Editing a nanobody against Frankia holo-[acyl-carrier-protein] synthase

The starting design is a 123-residue nanobody set against a mostly helical surface of holo-[acyl-carrier-protein] synthase from Frankia casuarinae. Its CDR3 loop makes most of the contacts, with CDR2 alongside. All structures and binding changes here are computed predictions, not laboratory measurements.

Target: MAVVGVGVDVVDVDRFAATLARTPGIAMRLFTATERGLARPERLAARFAAKEAVAKVLGAPPGLEWHDTEVVLGTGGRPSLRIIGTVAAAAARLGIASWHLSLTHDGGVAVAMVVAET

Starting nanobody: QLQLVETGGGLVKPGGSLRLSCVVSGFSIYSSSMAWVRQAPGKELEWVSSINGRVRKTYYEDSVKGRFTISTDNAKNTLYLQMSSLKPEDTAVYYCARGFGFSGPNIGLFDHWGQGTQVTVSS

Computed backbone of the complex, before any changes:
Amino acid sequence: MAVVGVGVDVVDVDRFAATLARTPGIAMRLFTATERGLARPERLAARFAAKEAVAKVLGAPPGLEWHDTEVVLGTGGRPSLRIIGTVAAAAARLGIASWHLSLTHDGGVAVAMVVAET
Amino acid sequence: QLQLVETGGGLVKPGGSLRLSCVVSGFSIYSSSMAWVRQAPGKELEWVSSINGRVRKTYYEDSVKGRFTISTDNAKNTLYLQMSSLKPEDTAVYYCARGFGFSGPNIGLFDHWGQGTQVTVSS
């Protein structure tokens, strides 16, 4: 197994929350129902950062669907990535077999880091 | 205070060219997602092109692909749209906007807008 790519993204929580509040329906376009269930601005910002970090690993191709990168919680509440559809197709073209995710938020920002391996 | 100011619009014949400029102040265009959005008379806003400053990746709506080129000059904090092979259907007010990440067609993710510049393509 070899690392194919690393992506990191940083999101200003207050700026992101203001954008979601201003545009009704945008949260439904960006997040799955499961992701929206968290409700807290910093957690939504972290999920957005994760989607962005995945896109960076893929070389930011056009046509990636937002719901095709989903942050899911596993046993013990550990976040991981569910990659399907348009995003999975892009990952397959790069030989990516697995994804690793870390999320954090502090000081008004949310950060996501992803690692993709063959 | 964030400002986005578009210039470079005008009247041009079909097949002609124009270069739009958007001078930005209050934030760095290099670290931002920037876009051009247009509105033809009586129509809704239509995303035209985006650039993600950090990765330097560009995106285009299908009808302008191959004819329009988005670019930046980071030293001048300026976004450009080079338009060529212009058609009457390109007639619109063109806006410069700031968004998040790879926010392309999702206009709701744009949080700052310029005043717009008129482009008219007519004989």

Numbering is sequential along each chain, not by an antibody scheme. The binder's F100, F102 and L109 supply hydrophobic contacts, its D111 forms a salt bridge with target R15, and its Y59 hydrogen-bonds to the backbone of target A60. Each candidate edits the baseline, the best design so far.

1. Problem: What does F100L/P105R do? Binder F100 rests against target R15, F16, T19 and F48, while P105 has no consistent partner. Solution: Predicted binding is sharply reduced, and the baseline stays. The nanobody cannot be placed reliably, so contacts offer no explanation.

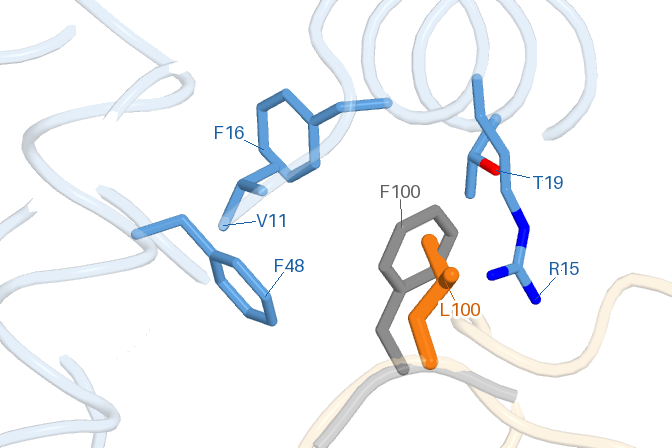
F100L near target R15, F16, T19 and F48, with the old side chain gray, the new one orange and target residues blue. These views use one predicted model apiece and draw its polar contacts as dashes; the description keeps to bonds found in a majority of the models.

2. Problem: How does R54E/F102I fare? Binder R54 sits near the similarly charged target K56, and F102 lies against target E52, A55, K56 and A60. Solution: A slight predicted gain makes this the baseline. E54 forms a salt bridge with K56, while I102 touches less but keeps the backbone hydrogen bond to E52. Turning repulsion into attraction plausibly helps, though neither edit is tested alone.

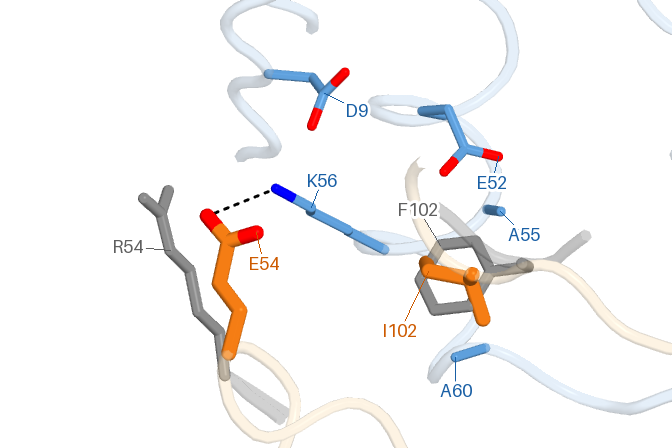
R54E/F102I beside target E52, A55, K56 and A60.

3. Problem: What about I102Y/N106V? Binder I102 contacts target A55 and A60, and N106 grazes target I26, R29 and W66. Solution: Predicted binding is essentially unchanged, so neither edit is kept. Both new side chains make fuller contact, but binder E54 loses its salt bridge, perhaps offsetting that.

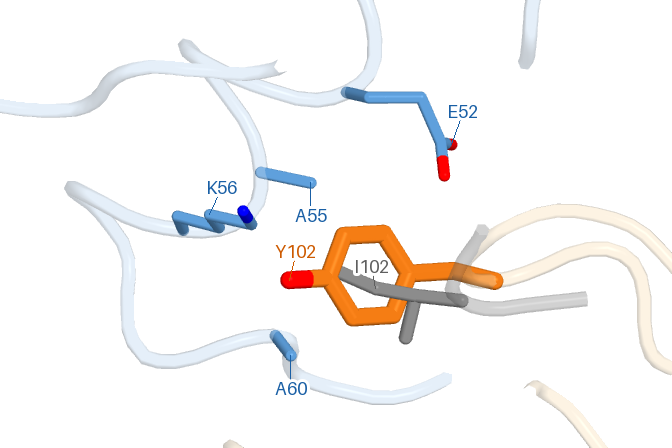
I102Y with target E52, A55, K56 and A60.

4. Problem: What follows from R98Q/F100W/L109I? Binder R98 lies by the positive target R15, F100 occupies the patch around target F16, and L109 meets target I26, L30 and F48. Solution: The candidate is a far poorer predicted binder and is dropped. Q98 hydrogen-bonds to R15 and W100 to target T19, but I109 loses F48, and binder G108 its bond to target T23. Tryptophan's bulk or isoleucine's branching may displace the loop.

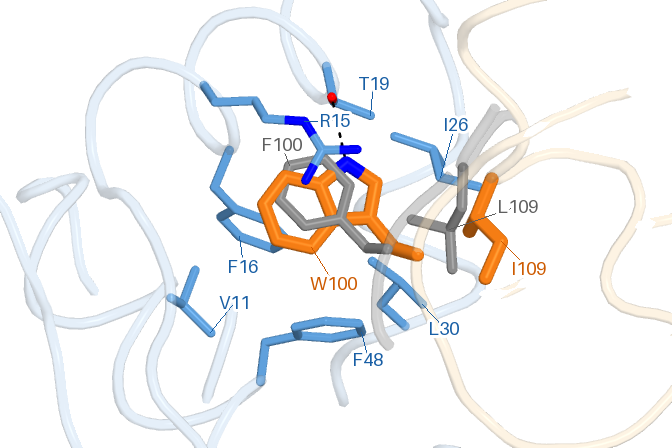
F100W/L109I among target F16, T19, I26, L30 and F48.

5. Problem: How does V55W/F100M/D111Q compare? Binder V55 touches target K56 and A60, F100 covers the F16 patch, and D111 pairs with target R15. Solution: The predicted loss is large, and the baseline stands. No dependable pose emerges, so blaming the removal of D111's charge would be a guess.

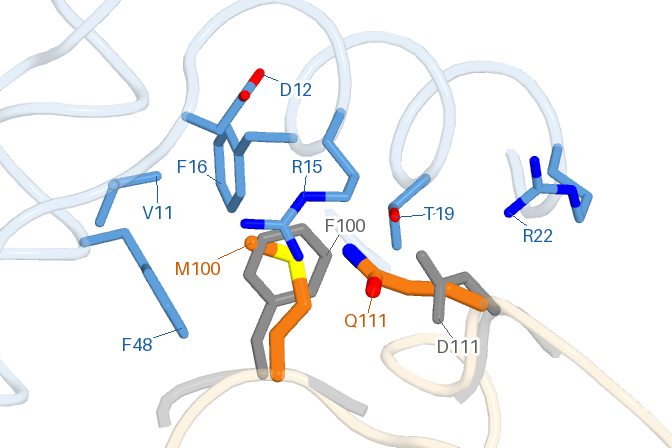
F100M/D111Q near target R15, F16, T19 and R22.

6. Problem: What does S103Y/N106D change? Binder S103 has no lasting contact, and N106 only brushes target I26, R29 and W66. Solution: The pair is predicted to boost binding and joins the baseline. D106 forms a salt bridge with R29 and a hydrogen bond to W66, while Y103 skims target A60, P61 and L64. Matching the arginine with an acid likely helps, though the tyrosine may contribute.

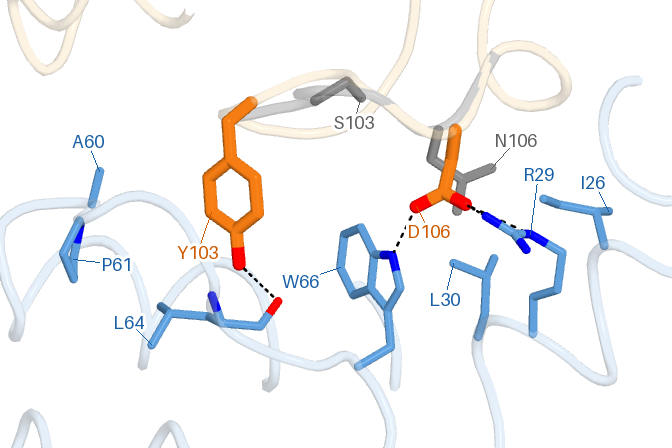
S103Y/N106D with target R29, A60, P61, L64 and W66.

7. Problem: Does G53Q/F100L/I107P matter? Of these binder residues, only F100 steadily touches the target, at V11, R15, F16, T19 and F48. Solution: Predicted binding is about level, and the baseline is retained. L100 reaches all of those except V11, suggesting leucine can stand in for the ring. Q53 and P107 find no regular partner.

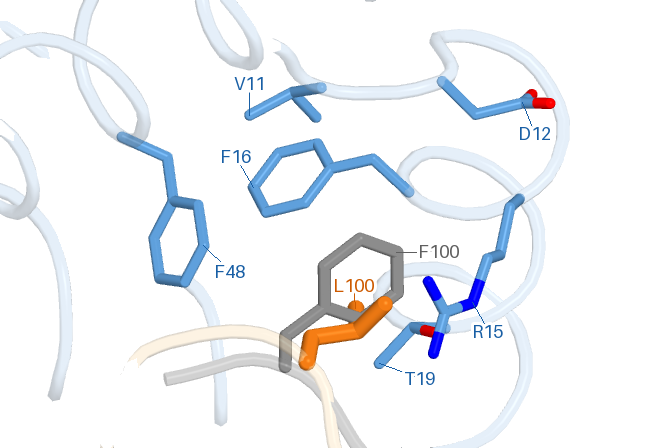
F100L beside target V11, R15, F16, T19 and F48.

8. Problem: And G53N/F100L? Binder G53 has no stable contact, and F100 sits on the same target patch. Solution: With predicted binding roughly unchanged, the edits are set aside. L100 again gives up only target V11, and N53 stays unengaged, so both positions seem to allow some variation.

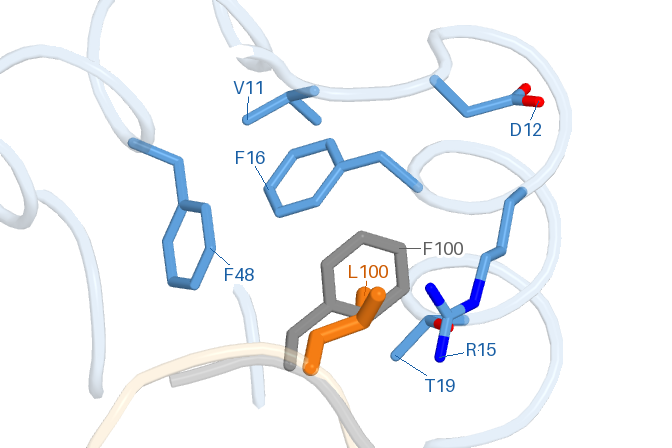
F100L facing target V11, F16 and F48.

9. Problem: What comes of I102Y/Y103I? Binder I102 contacts target E52, K56 and A60, with a backbone bond to E52, while Y103 lightly meets target A60, P61 and L64. Solution: The swap is expected to hurt badly and is discarded. Y102 moves to target W66 and loses the E52 bond, while I103 rests on A60. The loop appears to have shifted out of its seat.

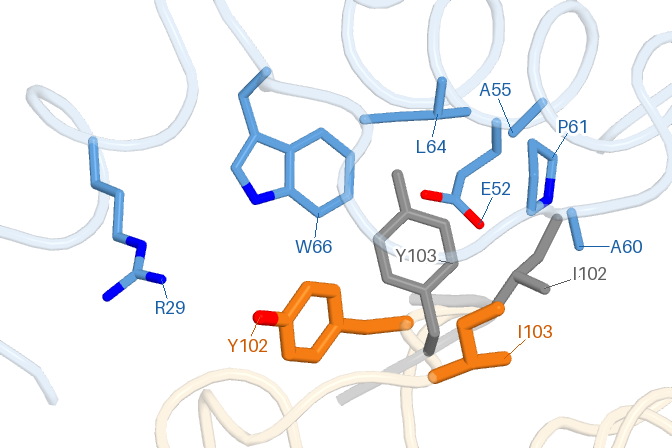
I102Y/Y103I among target E52, A60, P61 and W66.

10. Problem: Where does R56N/F100L land? Binder R56 has no persistent contact, and F100 still covers the patch around target F16. Solution: Predicted binding is slightly improved, giving a new baseline. L100 loses target V11, N56 has no steady partner, and binder G99 gains a backbone bond to target R15. F100L brings no gain in earlier combinations, so R56N may contribute, perhaps by removing positive charge.

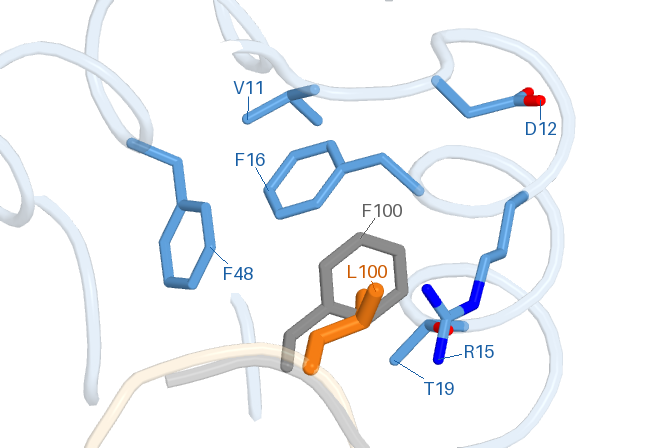
F100L with target V11, R15, F16 and T19.

11. Problem: What is the effect of G101Y/Y103F? Binder G101 grazes target F48 and E52. Y103 now lies against target A55, A60 and P61, hydrogen-bonding to the P61 backbone. Solution: This is a poorer predicted binder, so the baseline holds. Y101 reaches target F48 and W66, binder L100 loses F48, and F103 shifts toward target L64 and W66. Either crowding at 101 or the missing hydroxyl at 103 could be responsible.

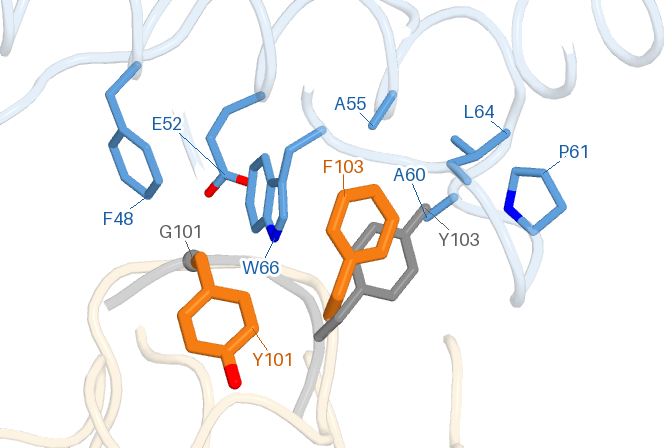
G101Y/Y103F near target F48, P61, L64 and W66.

12. Problem: How does S31T/P105I/F110L perform? Binder S31 and P105 lack regular contacts, and F110 bonds to target R22 through its backbone. Solution: Predicted binding is improved, and all three edits carry forward. L110 keeps that bond, and T31 and I105 remain unengaged. Binder L100 loses target F48, and D106 its bond to target W66, so the contacts do not explain the gain.

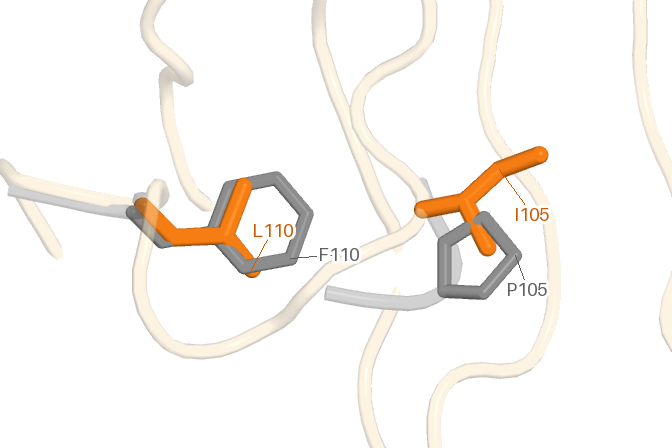
P105I/F110L, with no target residue close enough to draw.

13. Problem: What happens with I102N/Y103W? Binder I102 leans on target E52, A55 and K56, and Y103 on target A55, A60 and P61. Solution: A large predicted loss leaves the baseline in place. N102 adds a hydrogen bond to E52 but leaves A55 and K56. W103 loses the P61 bond, and binder L110 its bond to target R22. A small polar residue beside a bulkier ring probably fits this surface poorly.

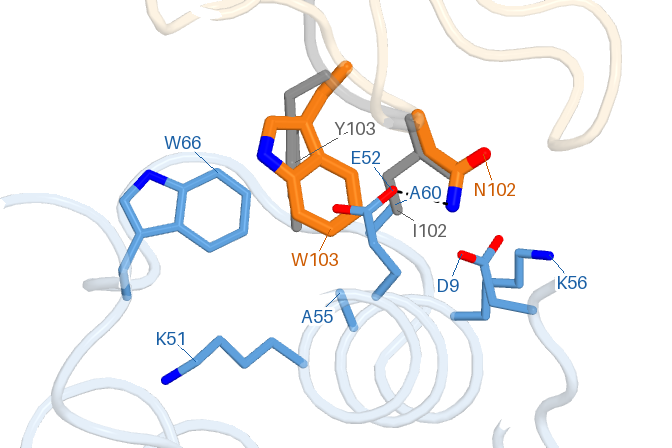
I102N/Y103W beside target E52, A55, K56 and W66.

14. Problem: What about G104S/G108E? Binder G104 has no consistent partner, and the G108 backbone bonds to target T23. Solution: These edits are predicted to diminish binding greatly and are not adopted. E108 gains a salt bridge with target R29, and its backbone bonds to target R22 instead. Those contacts do not explain the loss, but the loop may need glycine's flexibility at one or both positions.

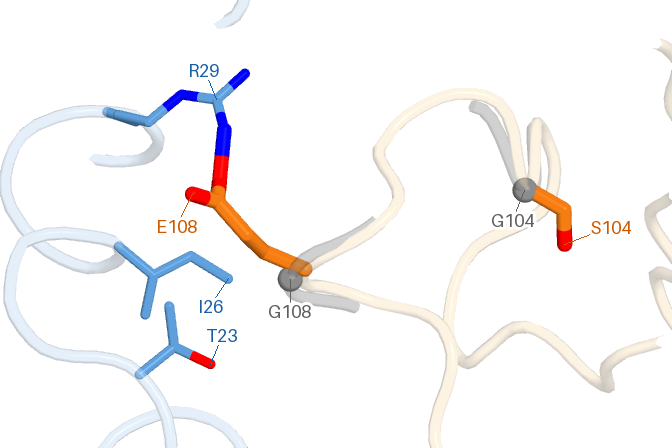
G104S/G108E with target T23, I26 and R29.

15. Problem: How does I102Y/Y103I behave on the present baseline? Binder I102 touches target E52, A55 and K56, and Y103 bonds to the backbone of target P61. Solution: Predicted binding is reduced, and the swap is rejected. Y102 keeps the E52 bond this time, while I103 contacts target K51, E52, A55, L64 and W66 but not P61. Since candidate 3 tolerates Y102, losing Y103 is the likelier cause.

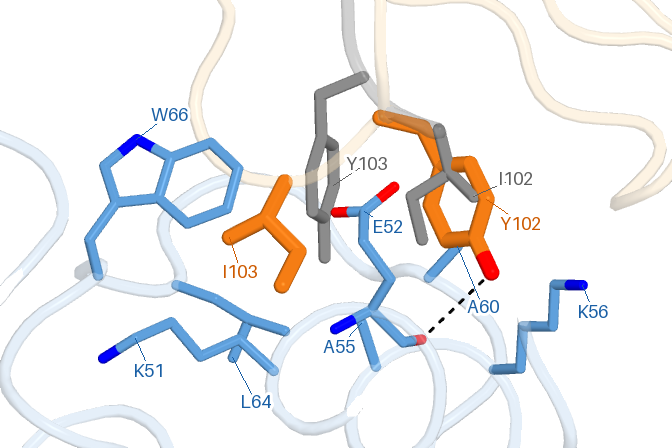
I102Y/Y103I near target K51, E52, A55 and W66, with the old binder laid onto the new pose.

The best design is candidate 12, a far better predicted binder than the start, with a confidently modelled interface. It carries S31T/R54E/R56N/F100L/F102I/S103Y/P105I/N106D/F110L.

Final nanobody: QLQLVETGGGLVKPGGSLRLSCVVSGFSIYTSSMAWVRQAPGKELEWVSSINGEVNKTYYEDSVKGRFTISTDNAKNTLYLQMSSLKPEDTAVYYCARGLGIYGIDIGLLDHWGQGTQVTVSS

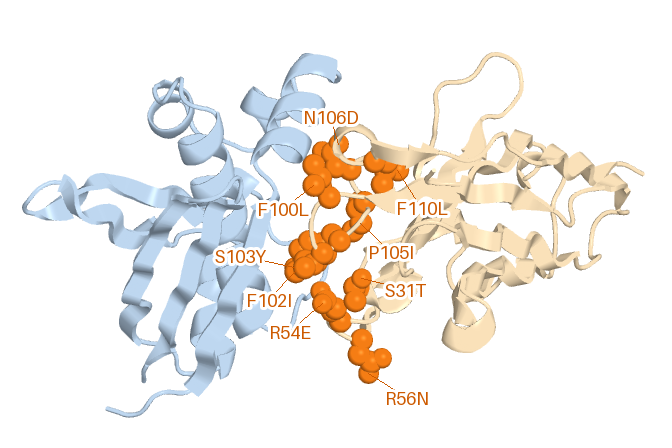
The final complex, with the target pale blue, the binder pale orange and side chains that differ from the start as orange spheres.

The predictions favor a hydrophobic CDR3 with acids placed against target arginines. That means leucine or phenylalanine at binder position 100 for the target's F16 patch, isoleucine at 102 beside target A55, and leucine at 109 against target I26, L30 and F48. Tyrosine at 103 offers both a ring and a hydrogen bond to target P61, while binder D106 and D111 pair with target R29 and R15. In CDR2, V55, K57 and Y59 hold the target loop around A60. The E54 salt bridge is not among the final contacts.

The predictions also favor preserving the binder's backbone bonds to target R15, R22, T23 and E52. They argue against replacing binder glycines 101, 104 and 108, giving up Y103, or using tryptophan at 100 or asparagine at 102, though each warning rests on combined edits. Extra contacts alone are a poor guide, since several candidates add hydrogen bonds or a salt bridge and still lose predicted binding.